The target is antibiotic biosynthesis monooxygenase: MIFIAVRFDVRPEHSDNWLTLVDDFTRATRNEPGNLFYDWSRSVDDPNKYTLLEAFADAEAGAAHVASEHFKAGMDTLAGAIAKTPEIIHVEVPGQGWSAMAELSPRP

The starting binder is a nanobody, numbered sequentially along its chain: QVQLQESGGGLVQAGGSLRLSCAASGRTFNIYQMGWFRQAPGTEREFVAAIYVIFKAPYYADSVKGRFTISIDKAKNTVYLQMNSLKPEDTAVYYCAADLGTGGPDEWDYWGQGTQVTVSS

A model of the two together, with the target as the first chain:
Amino acid sequence: MIFIAVRFDVRPEHSDNWLTLVDDFTRATRNEPGNLFYDWSRSVDDPNKYTLLEAFADAEAGAAHVASEHFKAGMDTLAGAIAKTPEIIHVEVPGQGWSAMAELSPRP
Amino acid sequence: QVQLQESGGGLVQAGGSLRLSCAASGRTFNIYQMGWFRQAPGTEREFVAAIYVIFKAPYYADSVKGRFTISIDKAKNTVYLQMNSLKPEDTAVYYCAADLGTGGPDEWDYWGQGTQVTVSS
Repeated sequence: MIFIAVRFDVRPEHSDNWLTLVDDFTRATRNEPGNLFYDWSRSVDDPNKYTLLEAFADAEAGAAHVASEHFKAGMDTLAGAIAKTPEIIHVEVPGQGWSAMAELSPRP
Repeated sequence: QVQLQESGGGLVQAGGSLRLSCAASGRTFNIYQMGWFRQAPGTEREFVAAIYVIFKAPYYADSVKGRFTISIDKAKNTVYLQMNSLKPEDTAVYYCAADLGTGGPDEWDYWGQGTQVTVSS
């Protein structure tokens, strides 16, 4: 899989509405056959910071994602709401999505 | 630090072909995309073609679609621009560029020195 983490600095006027702004992009990406996951998180230390964790099955899946109309529309929407260019880490690793953590289970 | 070295420029007749190469060296592991831009005298630098490195996903300016092909050899950290059906209006200095994804949307972090392509009629 290709695993990607992105850090966003969102303009303060858009931070509380961020998940609404990206909802169409998020839903369309999750419907791609090659998208394994697409997970937003908001920083507990800075309400203007969001992190995206995403993965694609392979390079072809990633190519389809960046070629899509929802990616182009998403980039246009995000450009109006971010305070600076997002930071990205991308890596090709073995596996397909999340695995269960064998060492920990919830107590009843 | 990334260093970019272009090669393959030259003089070619209209309808001909040329292949440009751009070798990246230094801290290349974080390169997000690589691409080609061109500039003719008295004009602004214009985008030609780029490729998302990890996806090997190319994209092109409308003026070169169907004639130019960008590709990458990840093992050599080298990007190629195959230019077919060349026209006199393709005459320019061609610059290789690399983007680490840390600048603005139109900000590319590293640039080569340029290589001259001249297309004669």

Every structure and outcome here is a computed prediction rather than a measurement.

Each design is compared with the best one so far, called the template. The first makes the change Phe55Gln in CDR2 of the starting binder, whose position on the target is too uncertain to assign contacts. Would you expect this to loosen the binder's hold?

Result: Yes, the predicted hold loosens, and Phe55 stays. The variant cannot be placed reliably either. Trading an aromatic ring for a polar amide may remove useful hydrophobic surface.

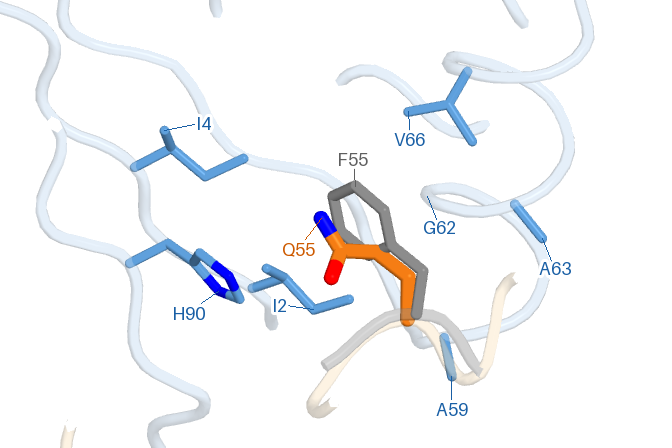
Phe55Gln, with the old side chain in gray, the new one in orange, and target residues including Ile2, Ile4 and Val66 in blue. Dashes in these pictures mark polar contacts in a single prediction; only those that persist from model to model count as bonds in the text.

Binder Ala57, also in CDR2, likewise has no dependable contacts. How would you rate Ala57Leu as a change to binding?

Result: Harmful, most likely, according to the prediction, so alanine remains. Leucine may be too bulky here, but without a trustworthy pose that is a guess.

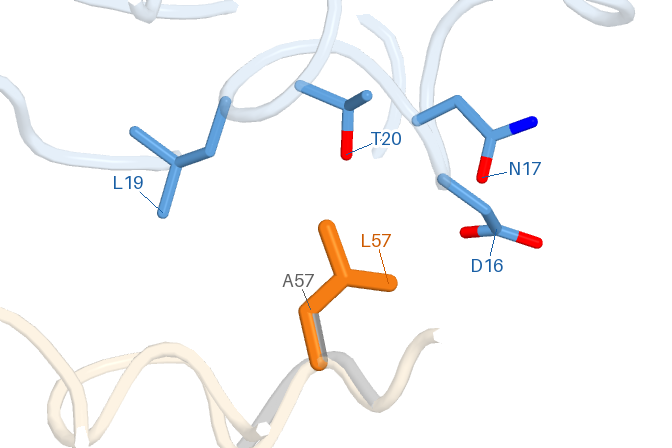
Ala57Leu, with the old binder laid onto the new pose, near target Asp16, Asn17, Leu19 and Thr20.

Ile54Phe replaces a branched CDR2 side chain, whose partners are still unknown, with an aromatic one. Does it reduce binding to the target?

Result: No, predicted binding holds about level, and the template keeps Ile54. The pose remains uncertain. Both residues are hydrophobic, which may be why the exchange matters little.

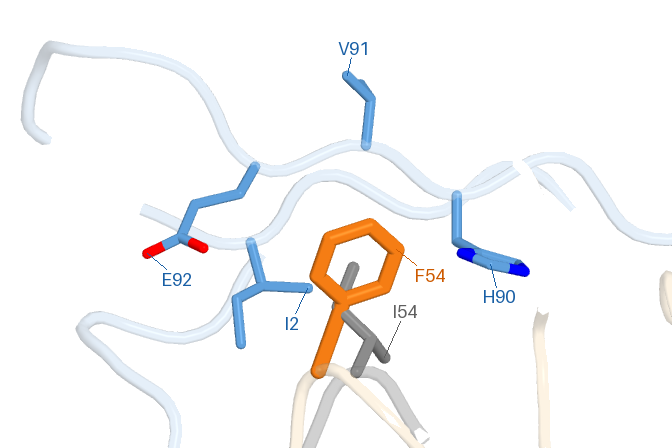
Ile54Phe beside target Ile2, His90, Val91 and Glu92.

Phe55Leu removes the ring at position 55 of the still unplaced binder but keeps a hydrophobic side chain. Could you say whether this tends to improve or spoil binding?

Result: It tends to spoil predicted binding, and the template stands. No reliable pose emerges. Since leucine and glutamine both fall short, phenylalanine's size or flat shape may matter as well as its hydrophobicity.

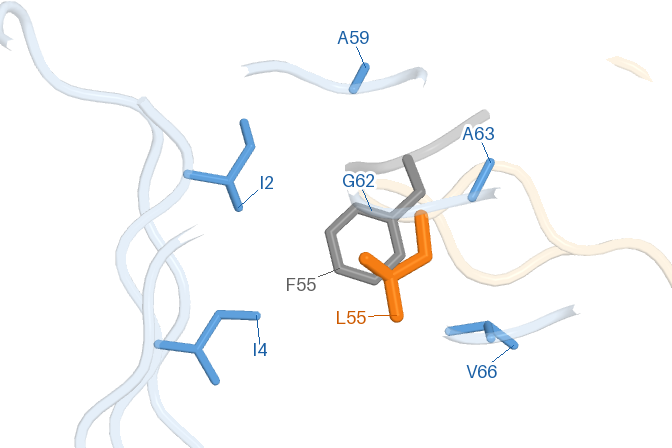
Phe55Leu among target Ile2, Ile4, Ala59, Gly62, Ala63 and Val66.

Assume Glu107Asp is introduced in the binder's CDR3, shortening an acidic side chain with no established contacts. Is binding predicted to drop?

Result: No, it is predicted to rise, and this design becomes the template. The binder can now be placed on the target with confidence. Asp107 itself makes no consistent contact, so any explanation, such as an altered loop shape, is indirect.

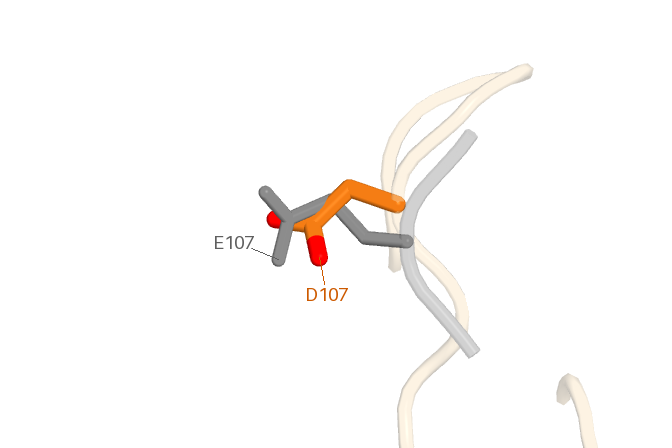
Glu107Asp, with no target residue close enough to be drawn.

The next design pairs Tyr52Val in CDR2 with Pro105Lys in CDR3. Binder Tyr52 rests against Val66 on a target helix, while Pro105 has no regular partner. Is the pair an upgrade?

Result: No, it is a large predicted downgrade, and neither change is kept. The pose becomes unreliable. Valine may be too short to reach the helix, and losing proline may slacken CDR3, but the effects cannot be separated.

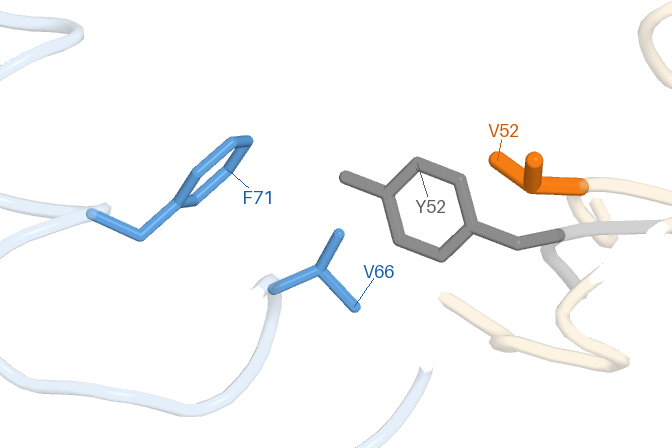
Tyr52Val beside target Val66 and Phe71.

In CDR1, binder Asn30 has a backbone hydrogen bond to target His90. In CDR3, Thr102 grazes target Thr85, Pro86 and Glu87. Would you expect Asn30Gln with Thr102Arg to loosen the hold?

Result: Yes, the modelled hold loosens greatly, and both changes are dropped. The binder no longer has a clear position. A longer amide could disturb CDR1, or a large charged arginine could fit poorly near target Pro86; either or both may be responsible.

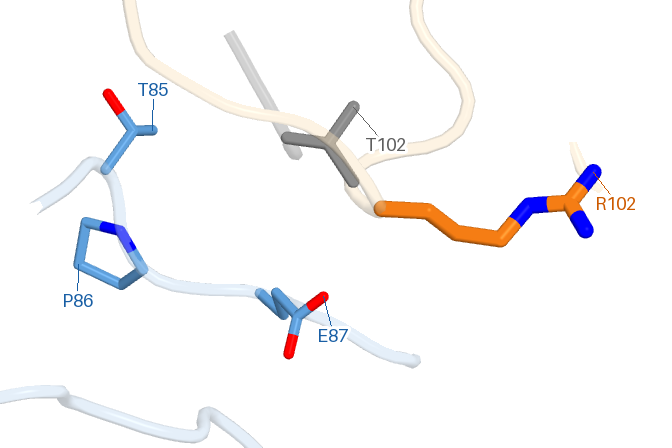
Thr102Arg near target Thr85, Pro86 and Glu87.

Tyr52Arg, made alone, replaces the binder ring that lies against target Val66 with a long, positively charged side chain. How would you rate it?

Result: Very harmful, most likely, as predicted binding falls steeply. Tyr52 stays. With no dependable pose to inspect, the likely reason is chemical: a flexible, charged side chain is a poor substitute for a ring against nonpolar valine.

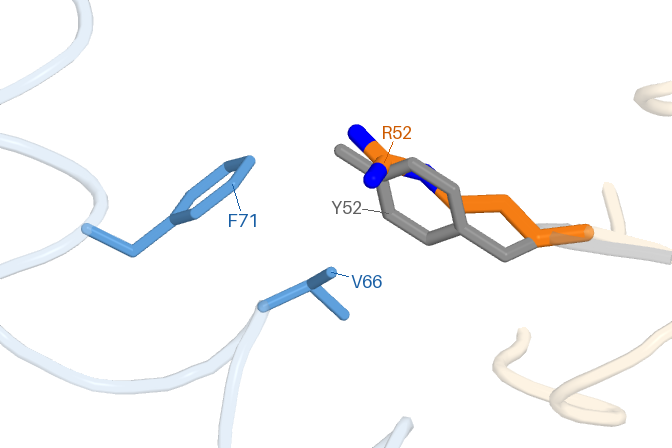
Tyr52Arg beside target Val66 and Phe71.

Gly104 in the binder's CDR3 only brushes Thr85 in a target loop. Does Gly104Asn reduce binding?

Result: Yes, it reduces predicted binding, and glycine is retained. The binder's placement again becomes uncertain. So light a contact explains little, though the loop may need glycine's flexibility or lack room for a side chain.

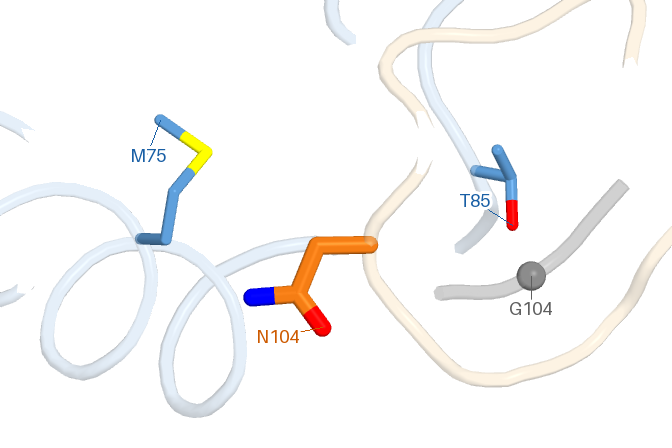
Gly104Asn, with the variant laid onto the earlier design's pose, near target Met75 and Thr85.

Binder Tyr32, in CDR1, lies against Ile88 and His90 on a target strand. Does Tyr32Trp tend to improve or spoil binding?

Result: It improves predicted binding greatly, and this design becomes the template. Trp32 keeps both partners and also reaches Ile4 on another target strand. Its larger double ring probably covers more of this largely hydrophobic surface.

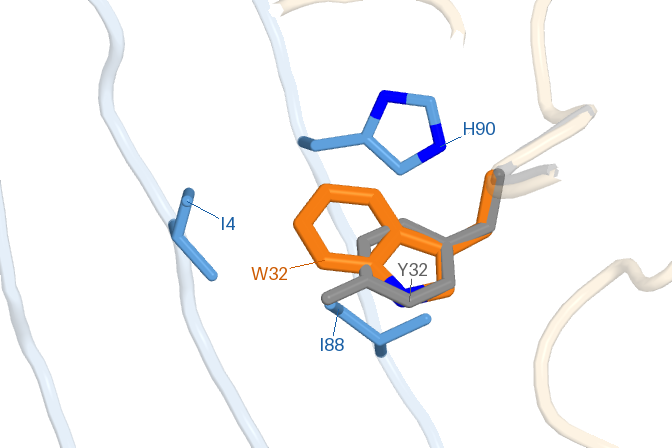
Tyr32Trp against target Ile4, Ile88 and His90.

Assume Trp32Tyr and Gln33Asn are introduced together in CDR1. Binder Trp32 contacts target Ile4, Ile88 and His90, whereas Gln33 has no lasting contact. Is binding predicted to drop?

Result: Yes, it is predicted to drop, and the template stands. Tyr32 retains target Ile88 and His90 but misses Ile4, Asn33 finds no partner, and binder Asn30 loses its backbone hydrogen bond to His90. Given the previous design, losing tryptophan is a likely cause; the part played by Asn33 is unclear.

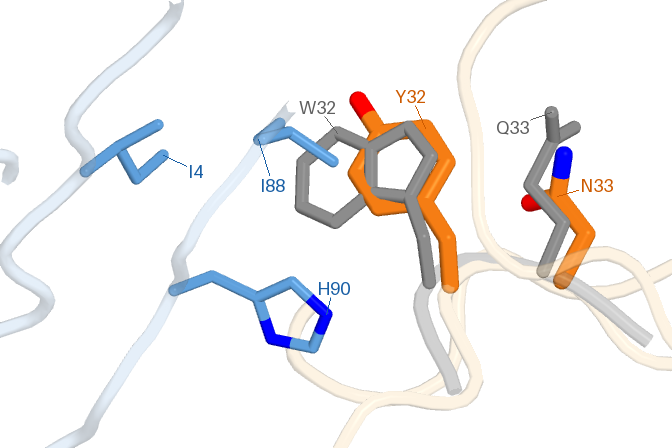
Trp32Tyr and Gln33Asn, with target Ile4, Ile88 and His90.

Trp32Phe puts a single, wholly nonpolar ring where the binder's tryptophan spans target Ile4, Ile88 and His90. Is it an upgrade?

Result: No, it is a severe downgrade in the prediction, and Trp32 remains. The complex has no convincing arrangement. Aromatic character alone seems insufficient: tryptophan's breadth probably helps, and the polar group it and tyrosine each carry may also count, although no hydrogen bond from either is seen.

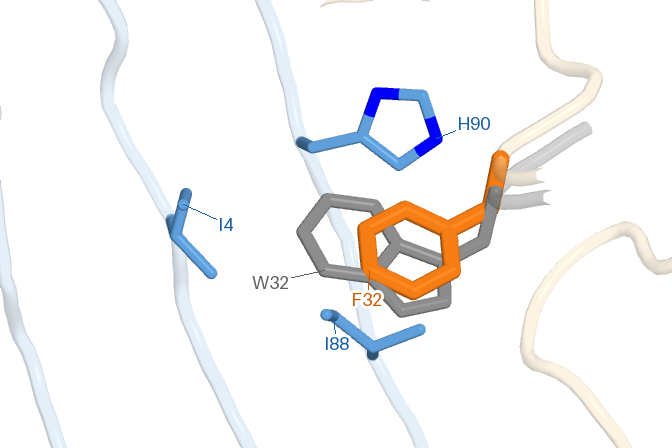
Trp32Phe beside target Ile4, Ile88 and His90.

In the template's CDR3, Gly101 skims target Thr85, Pro86, Glu87 and Ile88, and Thr102 now has no consistent contact. Would you expect Gly101Ser with Thr102Met to loosen the hold?

Result: No, the predicted hold tightens, and both changes enter the template. Ser101 makes only light contact with target Thr85, Pro86 and Ile88. Met102 settles against target Val6, Met75, Pro86 and Ile88, and its backbone hydrogen-bonds to that of Pro86. A long, flexible, nonpolar side chain plausibly suits this hydrophobic patch, unlike the charged arginine tried earlier, but neither change is tested alone.

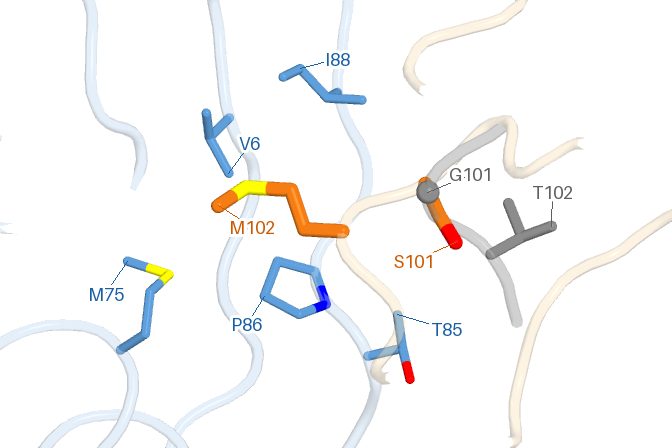
Thr102Met and Gly101Ser, with the old binder laid onto the new pose, near target Val6, Met75, Thr85, Pro86 and Ile88.

Binder Tyr52 now rests on both Val66 and Phe71 in the target's helical region. How would you rate Tyr52Ile?

Result: Harmful, most likely, with weaker computed binding, so tyrosine is kept. Ile52 touches Val66 but not Phe71. Binder Met102 also loses its packing and backbone hydrogen bond with target Pro86, although Asp107 gains a hydrogen bond to target Thr85. Together with the valine and arginine designs, this suggests that position 52 benefits from the reach and flat face of a ring.

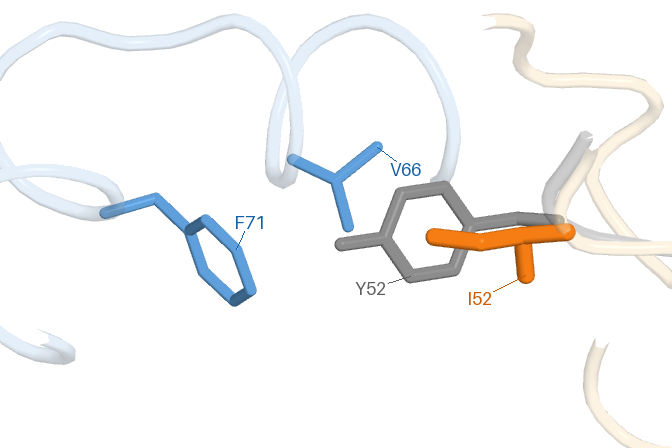
Tyr52Ile beside target Val66 and Phe71.

Binder Phe55 sits between the target's strand residues Ile2, Ile4 and Phe56 and its helix residues Gly62, Ala63 and Val66. Does Phe55Trp reduce binding?

Result: Yes, it sharply reduces predicted binding, and Phe55 stays. Trp55 keeps all those partners and adds target Ala59, while binder Asp107 gains a hydrogen bond to target Thr85. However, binder Tyr52 loses target Phe71. The larger ring may overfill the pocket and shift its neighbors, so extra contacts need not mean a better fit.

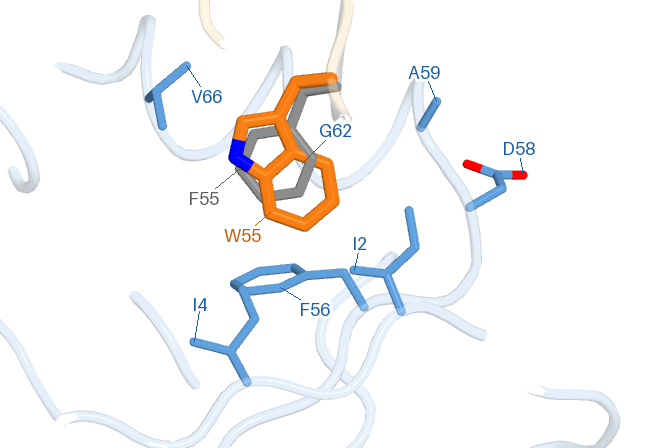
Phe55Trp among target residues including Ile2, Ile4, Phe56, Ala59 and Val66.

Phe55Met puts a flexible, nonpolar chain in place of the binder ring that bridges those target strands and the helix. Could you say whether it tends to improve or spoil binding?

Result: It tends to spoil modelled binding, and the template is unchanged. Met55 keeps target Gly62, Ala63 and Val66 but loses Ile2, Ile4 and Phe56. A new contact between binder Ile54 and target Glu92 apparently does not compensate. Phenylalanine seems to match this pocket better than glutamine, leucine, tryptophan or methionine.

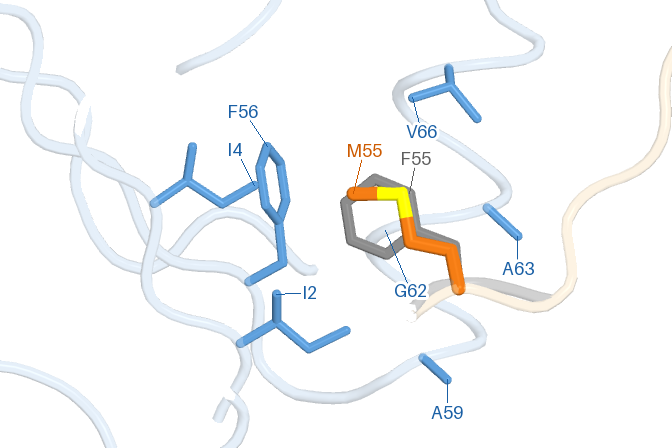
Phe55Met among target residues including Ile2, Ile4, Phe56, Ala63 and Val66.

Assume Ser101Lys and Asp107Leu are introduced in CDR3. Binder Ser101 lightly touches target Thr85, Pro86 and Ile88, and Asp107 just reaches Thr85. Is binding predicted to drop?

Result: Yes, it is predicted to drop a long way, and neither change is carried forward. Leu107 lies against Thr85, and Lys101 grazes Pro86 and Ile88. Elsewhere, binder Trp32 loses target Ile4, Phe55 loses target Ala63, and Met102 loses its backbone hydrogen bond to Pro86. Losses across all three CDRs suggest that the whole binder shifts, though neither change can be singled out.

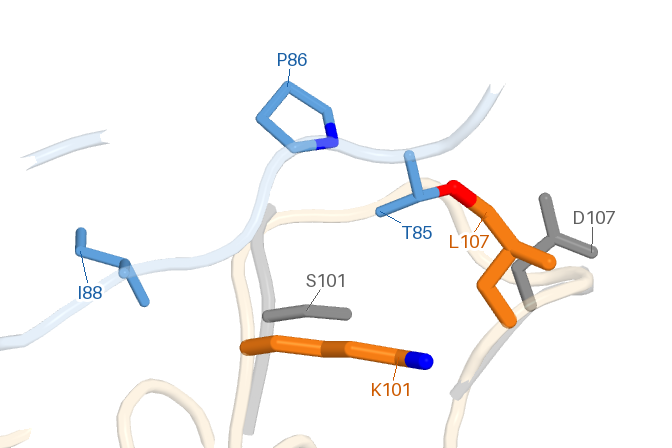
Ser101Lys and Asp107Leu near target Thr85, Pro86 and Ile88.

Leu100, in the binder's CDR3, makes only glancing contact with target Ile88. Is Leu100Ala an upgrade?

Result: No, it is more of a sidegrade in the prediction, and the template keeps leucine. Ala100 still brushes Ile88, while binder Met102 loses contact with target Met75. The leucine side chain probably contributes little directly to the interface.

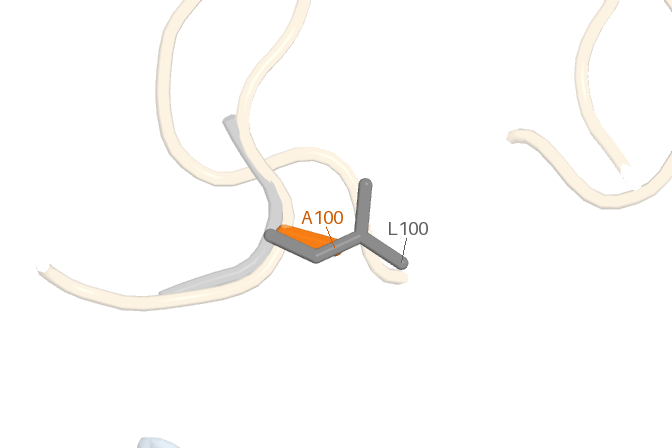
Leu100Ala, with no target residue near enough to be drawn.

The best design overall carries Tyr32Trp, Gly101Ser, Thr102Met and Glu107Asp. It has a confidently modelled interface and is predicted to bind far better than the starting nanobody.

Its sequence is: QVQLQESGGGLVQAGGSLRLSCAASGRTFNIWQMGWFRQAPGTEREFVAAIYVIFKAPYYADSVKGRFTISIDKAKNTVYLQMNSLKPEDTAVYYCAADLSMGGPDDWDYWGQGTQVTVSS

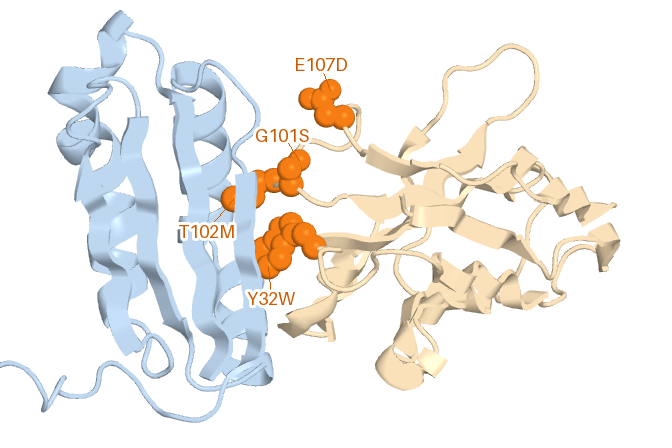
The whole final complex, with the target in pale blue, the binder in pale orange and the side chains that differ from the start as orange spheres.

The predictions favor a binder that covers this target's largely hydrophobic strands and helices with closely fitted side chains from all three CDRs. In CDR1, they favor tryptophan at position 32, broad enough to span target Ile4, Ile88 and His90, alongside Asn30 and its backbone hydrogen bond to His90. In CDR2, they favor phenylalanine at 55, between the strands and the helix, and tyrosine at 52, across target Val66 and Phe71. Binder Ile54 supports these against target Ile2, His90 and Val91, as does the small Ala57 against target Ala63.

In CDR3, the favored combination is serine at 101 with methionine at 102, which reaches target Val6, Met75, Pro86 and Ile88 and pairs its backbone with Pro86. Glycine at 104 and aspartate at 107 are also preferred, for reasons the contacts leave open, while position 100 tolerates alanine.

The predictions argue against smaller rings at 32, non-aromatic residues at 52, and either enlarging or removing the ring at 55. Every design that adds lysine or arginine also fares far worse, although only Tyr52Arg tests such a change alone. A new contact appears to be worth having only when the existing fit at positions 32, 52, 55 and 102 survives.